Fitting a minibinder to a surface of mixed polarity on an archaeal YbaK domain

The site on this archaeal YbaK/aminoacyl-tRNA synthetase-associated domain-containing protein posed a problem of mixed chemistry. Nonpolar side chains lay among charged residues and exposed backbone, so a binder had to cover oily surface while replacing the hydrogen bonds that polar groups would otherwise make with water.

The target sequence was: MQNTKMLQDFIKTNKLSAEIIQCTGEVHTAVKAAAQVDDPEAAAKSIVLIDSDEEPLLVILLGKNKIDFQKIKEILKVKDVRLAEPEEVLRITGYEVGGVPPISIYGIKTFIDKAVVEKEEIFCGGGDPNHLMKIKTKEILENVDEISIEDVKK

The starting minibinder, of 63 residues, was: SEEFANAERELAFEQIFRYKGERMAKLSYRATSYDTGKEAFIIYLFVFRDGRWHLAQVQEAPI

This is the structural model for those sequences.
Amino acid sequence: MQNTKMLQDFIKTNKLSAEIIQCTGEVHTAVKAAAQVDDPEAAAKSIVLIDSDEEPLLVILLGKNKIDFQKIKEILKVKDVRLAEPEEVLRITGYEVGGVPPISIYGIKTFIDKAVVEKEEIFCGGGDPNHLMKIKTKEILENVDEISIEDVKK
Amino acid sequence: SEEFANAERELAFEQIFRYKGERMAKLSYRATSYDTGKEAFIIYLFVFRDGRWHLAQVQEAPI
């Protein structure tokens, strides 16, 4: 499978210290991913939203948190926002749901929740549902072109 | 991959944006292999430099 290949190439090209980790079993959710790592509170998820202007947004938040859609609408100044469908996630990002990383996705506005950046390092999607990525939050901030730190959790 | 070289293709998503000051185009095609019937999104990323578009990346995302 080539999805982790694109992420690995991004890590190599940008000389990141991020590490892709192959996981055992079911790592399709942040809860299951947290069971595979040393610090379960540092497991993060990447969620793709579509706003009422049909613009995509990537939201990075801790796996234990839930998105506050009202806060998202207020920050974006849009009428509505919805979860992207799995096929939308795939065609927009190139990654399937459960494997979406916080980096290597071009042309997508990104909100990273402040609780995530308070962690020095997180575990997140590693390019497909069978891989995680361990990455320093500093490297996310430095390698995503359109990223802002926001309070987007309930 | 060679699997999708002989494939029906339909544009499913397109986007023009700026990245590090350069214009870029993302084009995602739904491809169906005539050989296997398998489907994937083939995602092309182009950058505009020196008055023309250059292919910067191709990604294959199986459906």
């Amino acid at each position: 499978m080539q999805n982790t290949k694109m992420l690995q190439d991004f890590i190599k090209t940008n000389k990141l210290s991020a590490e892709i980790i192959q996981c055992t079993g079911e790592v399709h959710t942040a809860v299951k991913a947290a069971a595979q790592v040393d610090d379960p509170e540092a497991a993060a998820k990447s969620i793709v939203l579509i706003d009422s202007d049909e613009e995509p947004l990537l939201v990075i938040l801790l796996g234990k948190n839930k998105i506050d859609f009202q806060k998202i609408k207020e920050i974006l100044k849009v009428k509505d926002v919805r979860l992207a469908e799995p096929e939308e996630v795939l065609r927009i990002t190139g990654y399937e749901v459960g494997g979406v990383p916080p980096i290597s996705i071009y042309g997508i506005k990104t909100f990273i929740d402040k609780a995530v950046v308070e962690k020095e390092e997180i575990f997140c999607g590693g390019g497909d549902p069978n891989h995680l990525m361990k990455i320093k939050t500093k490297e996310i901030l430095e390698n995503v072109d359109e990223i802002s730190i926001e309070d987007v959790k309930k | 991959s060679e699997e999708f070289a002989n494939a029906e293709r339909e544009l499913a998503f397109e986007q023009i944006f700026r990245y590090k000051g350069e214009r870029m185009a993302k084009l995602s095609y739904r491809a169906t292999s005539y050989d296997t019937g398998k489907e994937a999104f083939i995602i092309y990323l182009f950058v505009f430099r020196d008055g023309r578009w250059h292919l910067a990346q191709v990604q294959e995302a199986p459906i």

All structures and outcomes came from computational prediction, and none was confirmed by experiment.

The binder presented four strands. On the first, Phe13 lay against target Arg91 and Ile92, while Phe17 and Tyr19 met target Tyr106. Lys26 and Ser28, on the second, hydrogen-bonded to the target backbone. Phe41, on the third, covered the target's helical residues Glu87, Leu90 and Arg91, and the fourth strand reached target Met6 and Gly94. Each mutant was made from and compared with the working design, meaning the best sequence up to that point.

Phe13 to Ile with Ile63 to Ala was strongly disfavored by the calculation. Both mutations shrank nonpolar side chains, one facing target Arg91 and Ile92, the other target Leu90. The mutant could not be placed reliably, so lost packing was only a plausible cause.

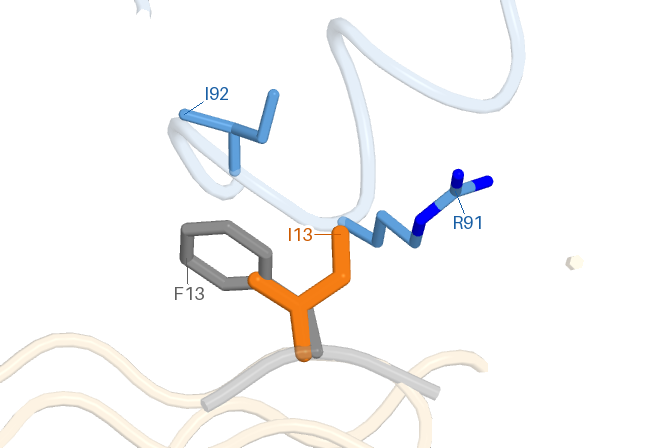
Phe13 to Ile, overlaid on the earlier pose, with the old side chain gray, the new one orange, and target Arg91 and Ile92 blue. Throughout, dashed lines are the polar contacts of just the one model drawn; a bond that most other predictions lack is treated as absent in the text.

Gln15 to Arg with Tyr34 to Leu was favored, and both entered the working design. Arg15 kept the glutamine's hydrogen bond to the backbone of target Gly107 and added a salt bridge to target Glu55. Binder Tyr19 and Lys20 also gained hydrogen bonds. Loop position 34 had no persistent target contact, making arginine the likelier contributor, although it was not tested alone.

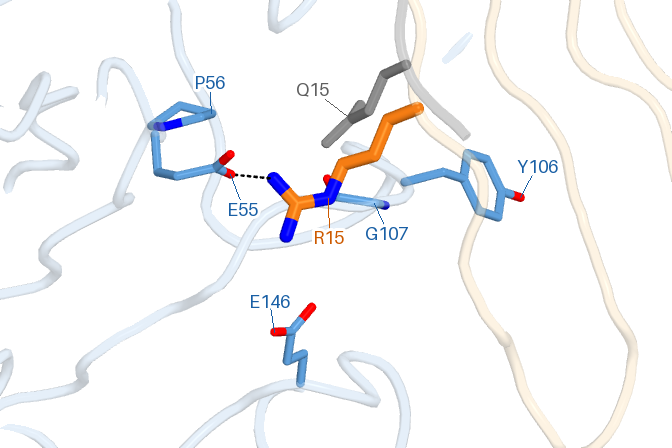
Gln15 to Arg beside target Glu55, Pro56 and Gly107.

Phe41 to Gln with Leu45 to Tyr was heavily disfavored, and no dependable complex emerged. These third-strand mutations put a polar amide where a ring had covered target Glu87, Leu90 and Arg91, and a bulkier group where leucine had met target Tyr106. Either could have spoiled the fit.

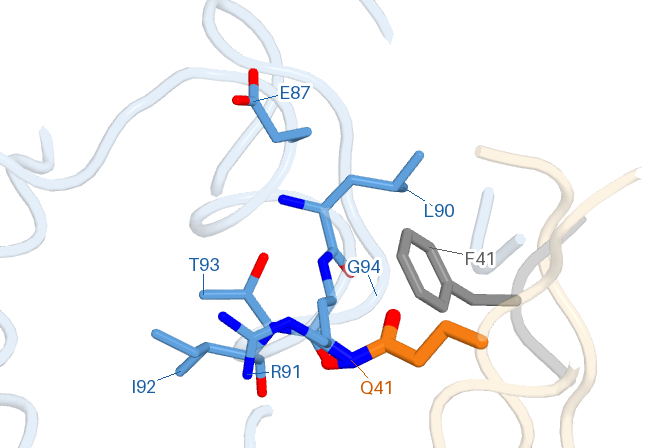
Phe41 to Gln near target Glu87, Leu90 and Arg91.

Lys20 to His with Glu60 to Ala was disfavored. The loop lysine had hydrogen-bonded to target Asn14 and Asn143 and, through its backbone, to Asp145, whereas histidine only grazed Asp145. Position 60 remained marginal, which suggested that the cost lay in the lost polar contacts.

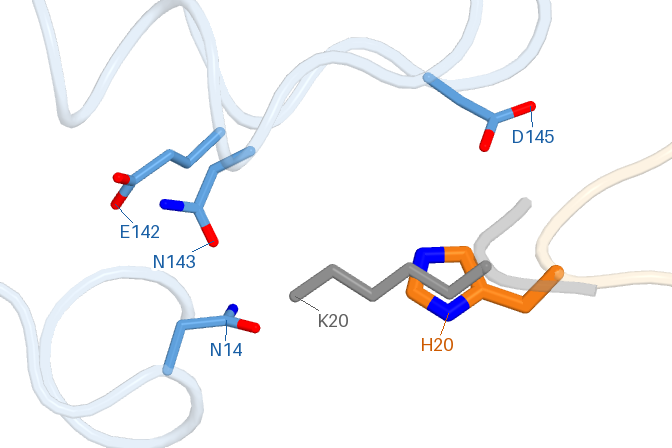
Lys20 to His among target Asn14, Asn143 and Asp145.

The mutant combining Ala12 to Tyr and Phe41 to Tyr was strongly disfavored. Tyr12 gained packing against target Arg91, but Tyr41 lost contact with target Glu87, and binder Phe13 left target Ile92. The added hydroxyl at position 41 may have altered how the sheet sat on the helix.

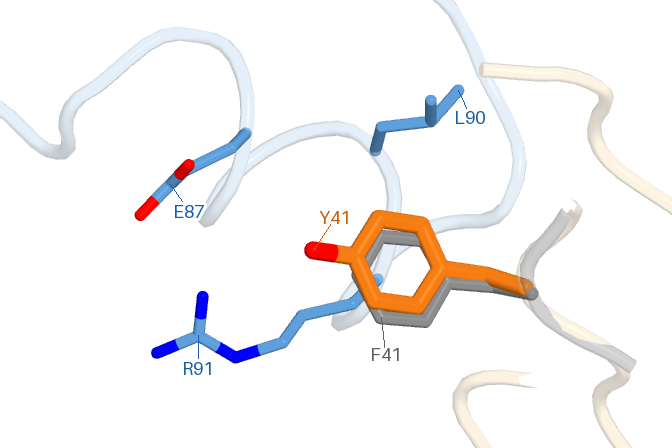
Phe41 to Tyr with target Glu87, Leu90 and Arg91.

Phe17 to Ile with Lys26 to Leu was disfavored by a wide margin and yielded no trustworthy placement. Phe17 had rested on target Tyr106 and Gly107, while Lys26 had hydrogen-bonded to the backbone of target Ile92 and Tyr106. A leucine side chain cannot donate such bonds, and isoleucine lacks the ring's broad face.

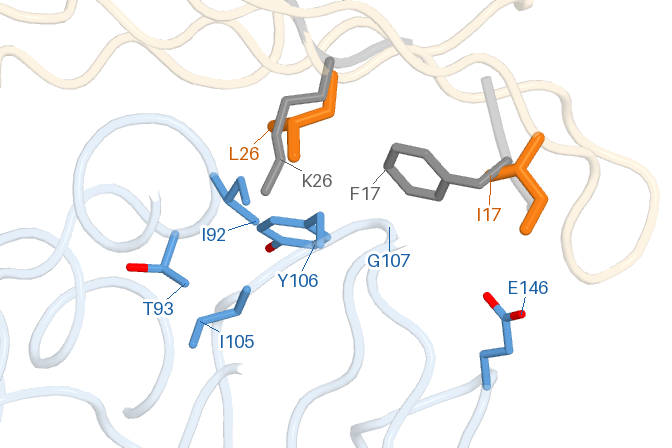
Lys26 to Leu and Phe17 to Ile, overlaid on the earlier pose, near target Ile92, Tyr106 and Gly107.

Pairing Phe13 to Met with Ala61 to Tyr was also strongly disfavored. Phe13 had covered target Pro56, Arg91 and Ile92, and the small Ala61 had sat against target Leu90 and Gly94. Loss of one ring or crowding by the other was conceivable, but the modelled complex was too uncertain to tell.

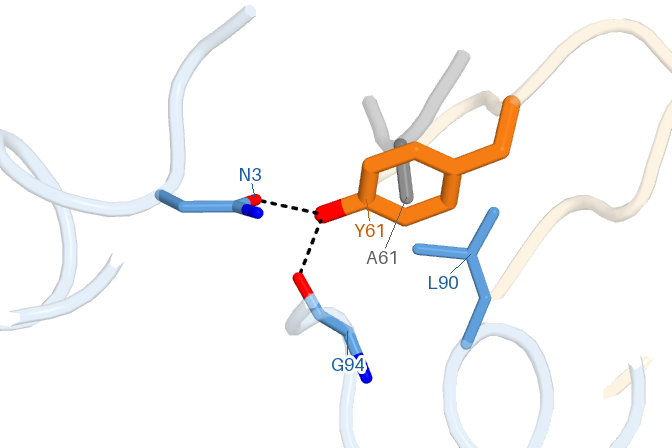
Ala61 to Tyr near target Asn3, Leu90 and Gly94.

Met24 to Ala with Phe41 to Ile was heavily disfavored, leaving the binder's position unresolved. Met24 had only brushed target Tyr106, so suspicion fell more on position 41, where branched isoleucine might not span target Glu87, Leu90 and Arg91 as the flat ring had.

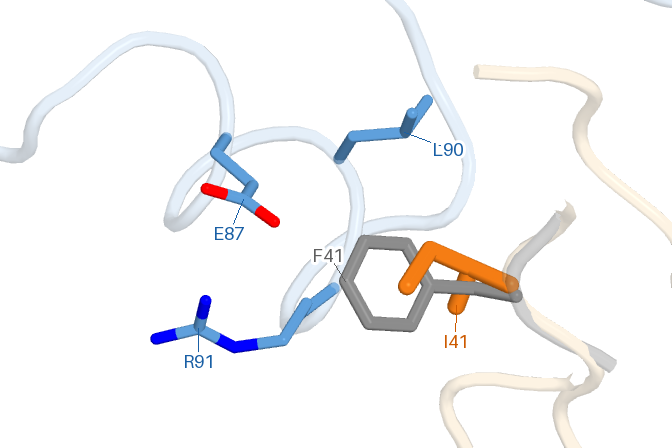
Phe41 to Ile beside target Glu87, Leu90 and Arg91.

Arg15 to Asn with Lys20 to Arg was strongly disfavored by the calculation. Asn15 still bonded to the backbone of target Gly107 but lost the packing there and the salt bridge to target Glu55. Arg20 retained bonds to target Asn14 and Asn143 while losing the one to Asp145. The short, neutral asparagine seemed the greater chemical loss.

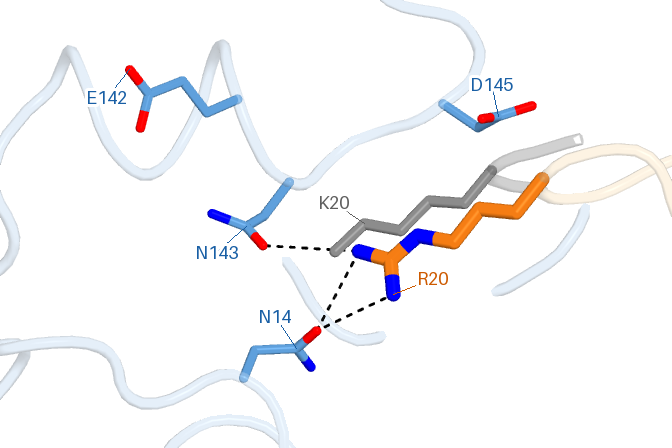
Lys20 to Arg among target Asn14, Asn143 and Asp145.

Phe13 to Met with Arg15 to Asp was greatly disfavored and gave no credible complex. It removed the ring from target Pro56, Arg91 and Ile92 and put a negative charge where arginine had paired with target Glu55, probably turning attraction into repulsion.

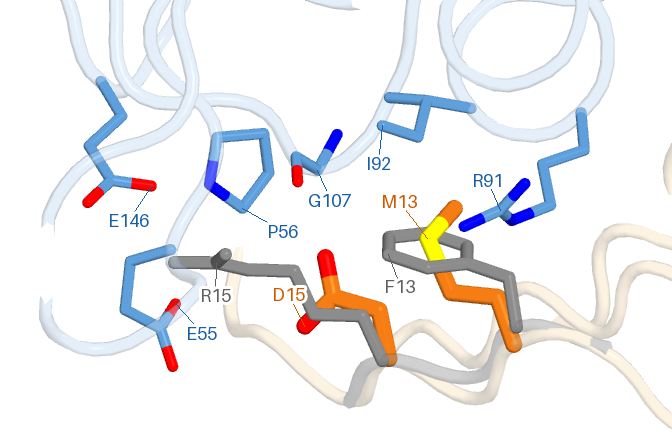
Arg15 to Asp and Phe13 to Met, overlaid on the earlier pose, near target Glu55, Pro56 and Arg91.

Ala12 to Glu with Tyr19 to Phe was favored by the calculation and became the working design. Where alanine had scarcely reached target Arg91, glutamate lay against it and formed a salt bridge. Phe19 gave up a hydrogen bond to the backbone of target Asn143, but added target Phe10 to its packing with Tyr106 and Asp145. Binder Met24 also settled against target Tyr106. Charge pairing, aromatic packing or both could have helped.

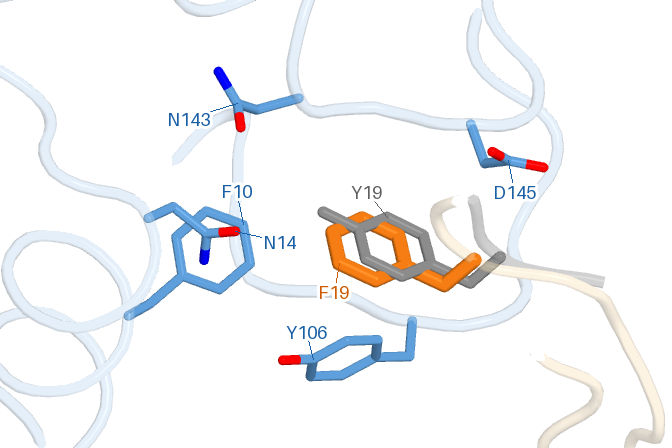
Tyr19 to Phe among target Phe10, Tyr106, Asn143 and Asp145.

Ser28 to Thr with Phe46 to Leu was favored, and both were carried forward. Threonine kept serine's packing and hydrogen bond to the backbone of target Arg91, while position 46 made no lasting contact. Elsewhere, binder Phe17 reached target Asp145 and Phe19 reached target Asn143, as Lys20 lost its bond to target Asp145. The local contacts did not explain the gain, though threonine's preference for strands may have contributed.

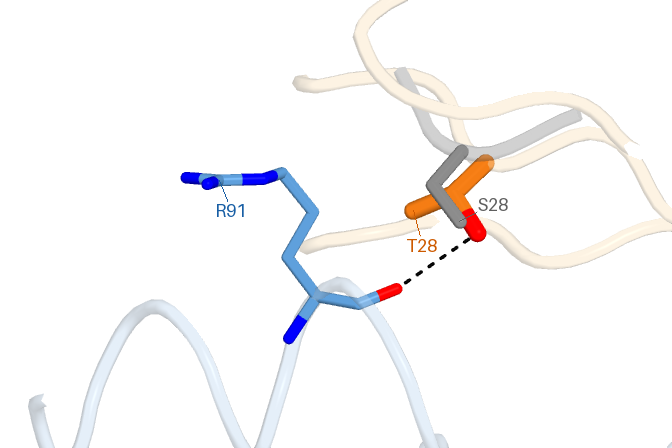
Ser28 to Thr beside target Arg91.

Phe41 to Tyr with Ile43 to Ser was strongly disfavored. Tyr41 added hydrogen bonds to target Glu87 and Arg91, but Ser43 lost isoleucine's light contact with target Leu90 and Gly94. Binder Phe17, Met24 and Lys26 also lost contacts with target loops, so the new bonds apparently failed to offset a poorer overall fit.

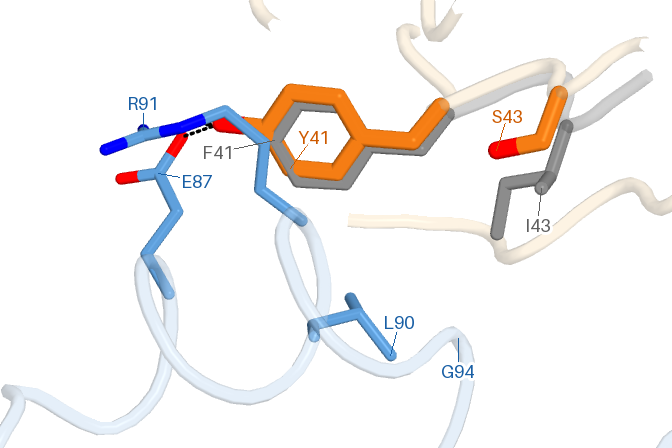
Phe41 to Tyr and Ile43 to Ser near target Glu87, Leu90, Arg91 and Gly94.

Phe41 to Tyr with Ile43 to Trp was disfavored, though less severely. Tyr41 bonded to target Glu87, while Trp43 covered target Leu90 and Gly94 and bonded to the backbone of Arg91. However, binder Lys26 lost its bonds to target Ile92 and Tyr106, and Gln59 its packing on target Gly94. The bulky indole may have displaced more valuable interactions than it supplied.

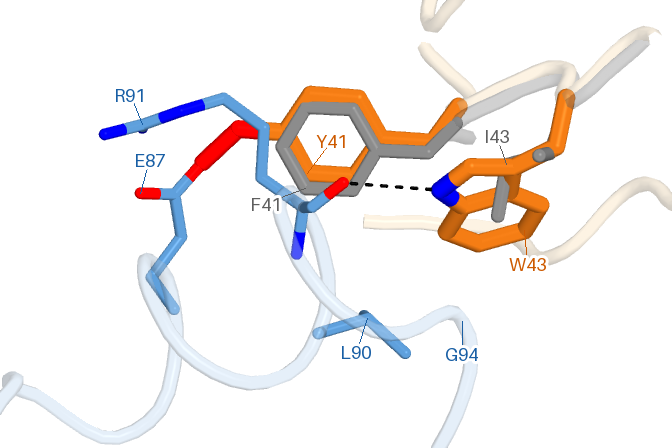
Phe41 to Tyr and Ile43 to Trp near target Glu87, Leu90, Arg91 and Gly94.

Together, Phe41 to Gln and Gln59 to Asn were heavily disfavored. The ring over the target helix was again removed, and the side chain that had reached target Met6 and the backbone of Gly94 was shortened. No reliable arrangement was predicted to show which mattered more.

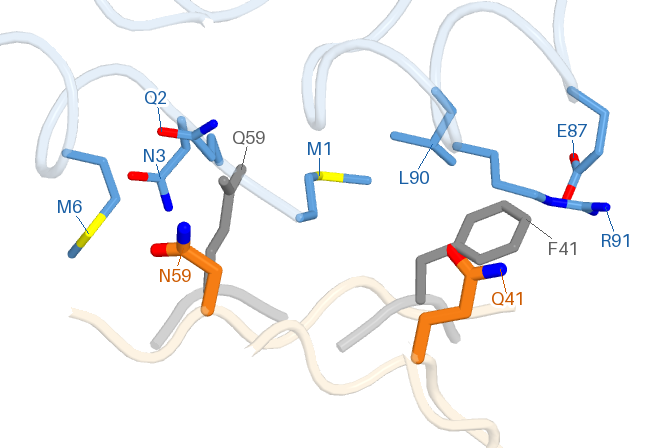
Gln59 to Asn and Phe41 to Gln with target Met6, Glu87, Leu90 and Arg91.

Glu12 to Val with Arg15 to Val was disfavored by a large margin, with no well-defined complex. Valine could reproduce neither the salt bridge to target Arg91 nor that to target Glu55, consistent with a role for charge pairing in positioning the first strand.

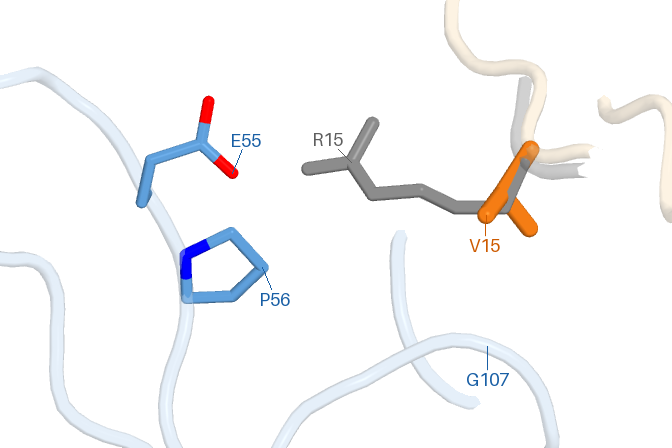
Arg15 to Val, overlaid on the earlier pose, near target Glu55, Pro56 and Gly107.

The mutant carrying Glu12 to Arg and Glu60 to Trp was strongly disfavored. Arg12 still lay against target Arg91, but a like charge replaced the salt bridge, while Trp60 merely skimmed target Asn3, as glutamate had. Binder Phe17 and Ile63 also lost packing. Charge reversal offered the most direct explanation.

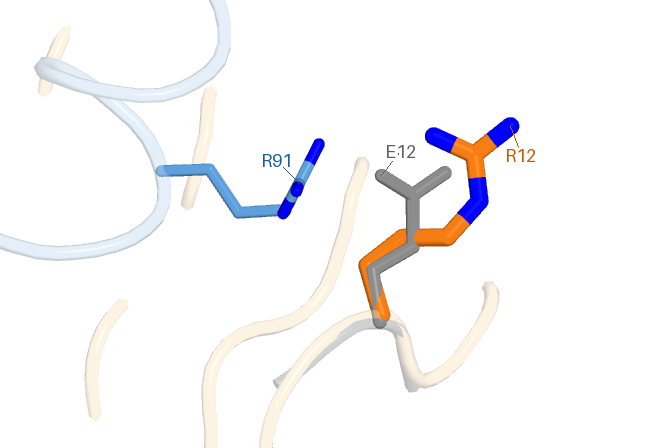
Glu12 to Arg beside target Arg91.

Arg15 to Asn with Lys20 to Arg, repeated in the newer working design, was again strongly disfavored. This time the binder could not be positioned with confidence. The intervening mutations apparently did not compensate for altering the partners of target Glu55, Asn14 and Asn143.

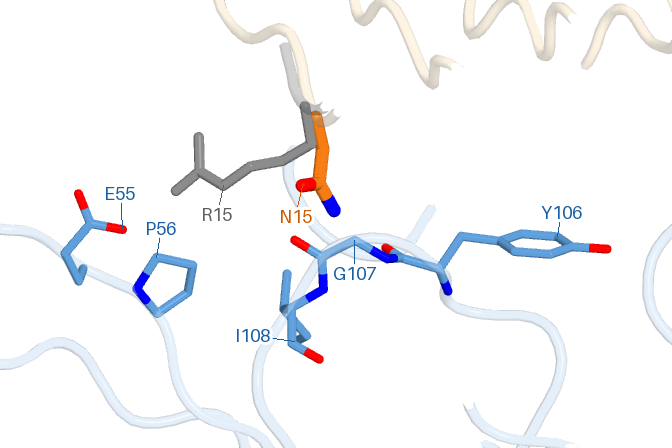
Arg15 to Asn, overlaid on the earlier pose, near target Glu55, Tyr106 and Gly107.

Glu60 to Asn with Ile63 to Leu was neither clearly favored nor disfavored, and was not retained. Asn60 lost a faint contact with target Asn3, and the terminal Leu63 touched target Leu90 as well as Glu87, while binder Phe17 left target Asp145. These small shifts may have cancelled.

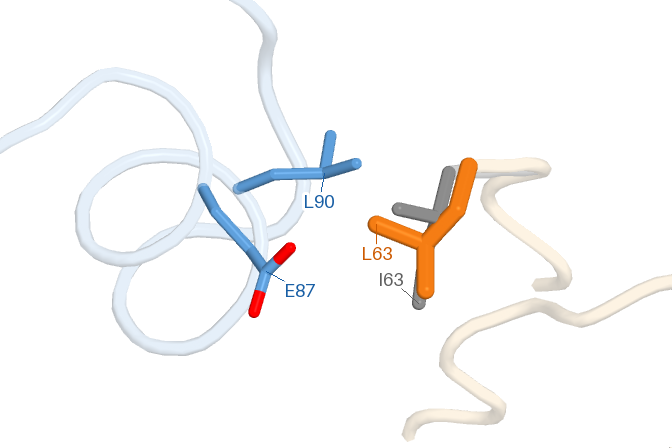
Ile63 to Leu beside target Glu87 and Leu90.

The best design therefore carried Ala12 to Glu, Gln15 to Arg, Tyr19 to Phe, Ser28 to Thr, Tyr34 to Leu and Phe46 to Leu. The calculation strongly favored it over the start and predicted its interface with confidence.

Its sequence was: SEEFANAERELEFERIFRFKGERMAKLTYRATSLDTGKEAFIIYLLVFRDGRWHLAQVQEAPI

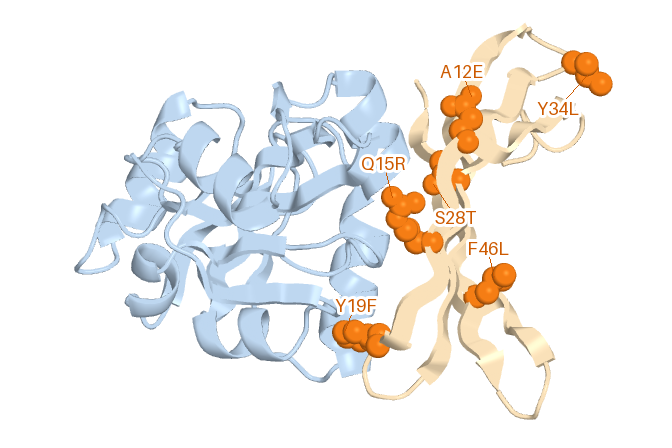
The whole final complex, with the target pale blue, the binder pale orange and side chains differing from the start as orange spheres.

Because mutations came in pairs, preferences at single positions remained inferences. The predictions favored a binder with complementary charges on its first strand: Glu12 for target Arg91, and the long, positive Arg15 for target Glu55. They favored phenylalanine at positions 13 and 41 against the target helix, and at 17 and 19 around target Tyr106. The preferred polar framework comprised Lys20 for target Asn14 and Asn143, with Lys26, Thr28 and Gln59 hydrogen-bonding to the target backbone.

The predictions went against mutants that removed or reversed those charges, replaced the rings with aliphatic or polar side chains, or added bulk at binder positions 43, 45 or 61. Even tyrosine at position 41 was disfavored in every pairing, and new hydrogen bonds there brought no net benefit when established contacts with the target's loops were lost.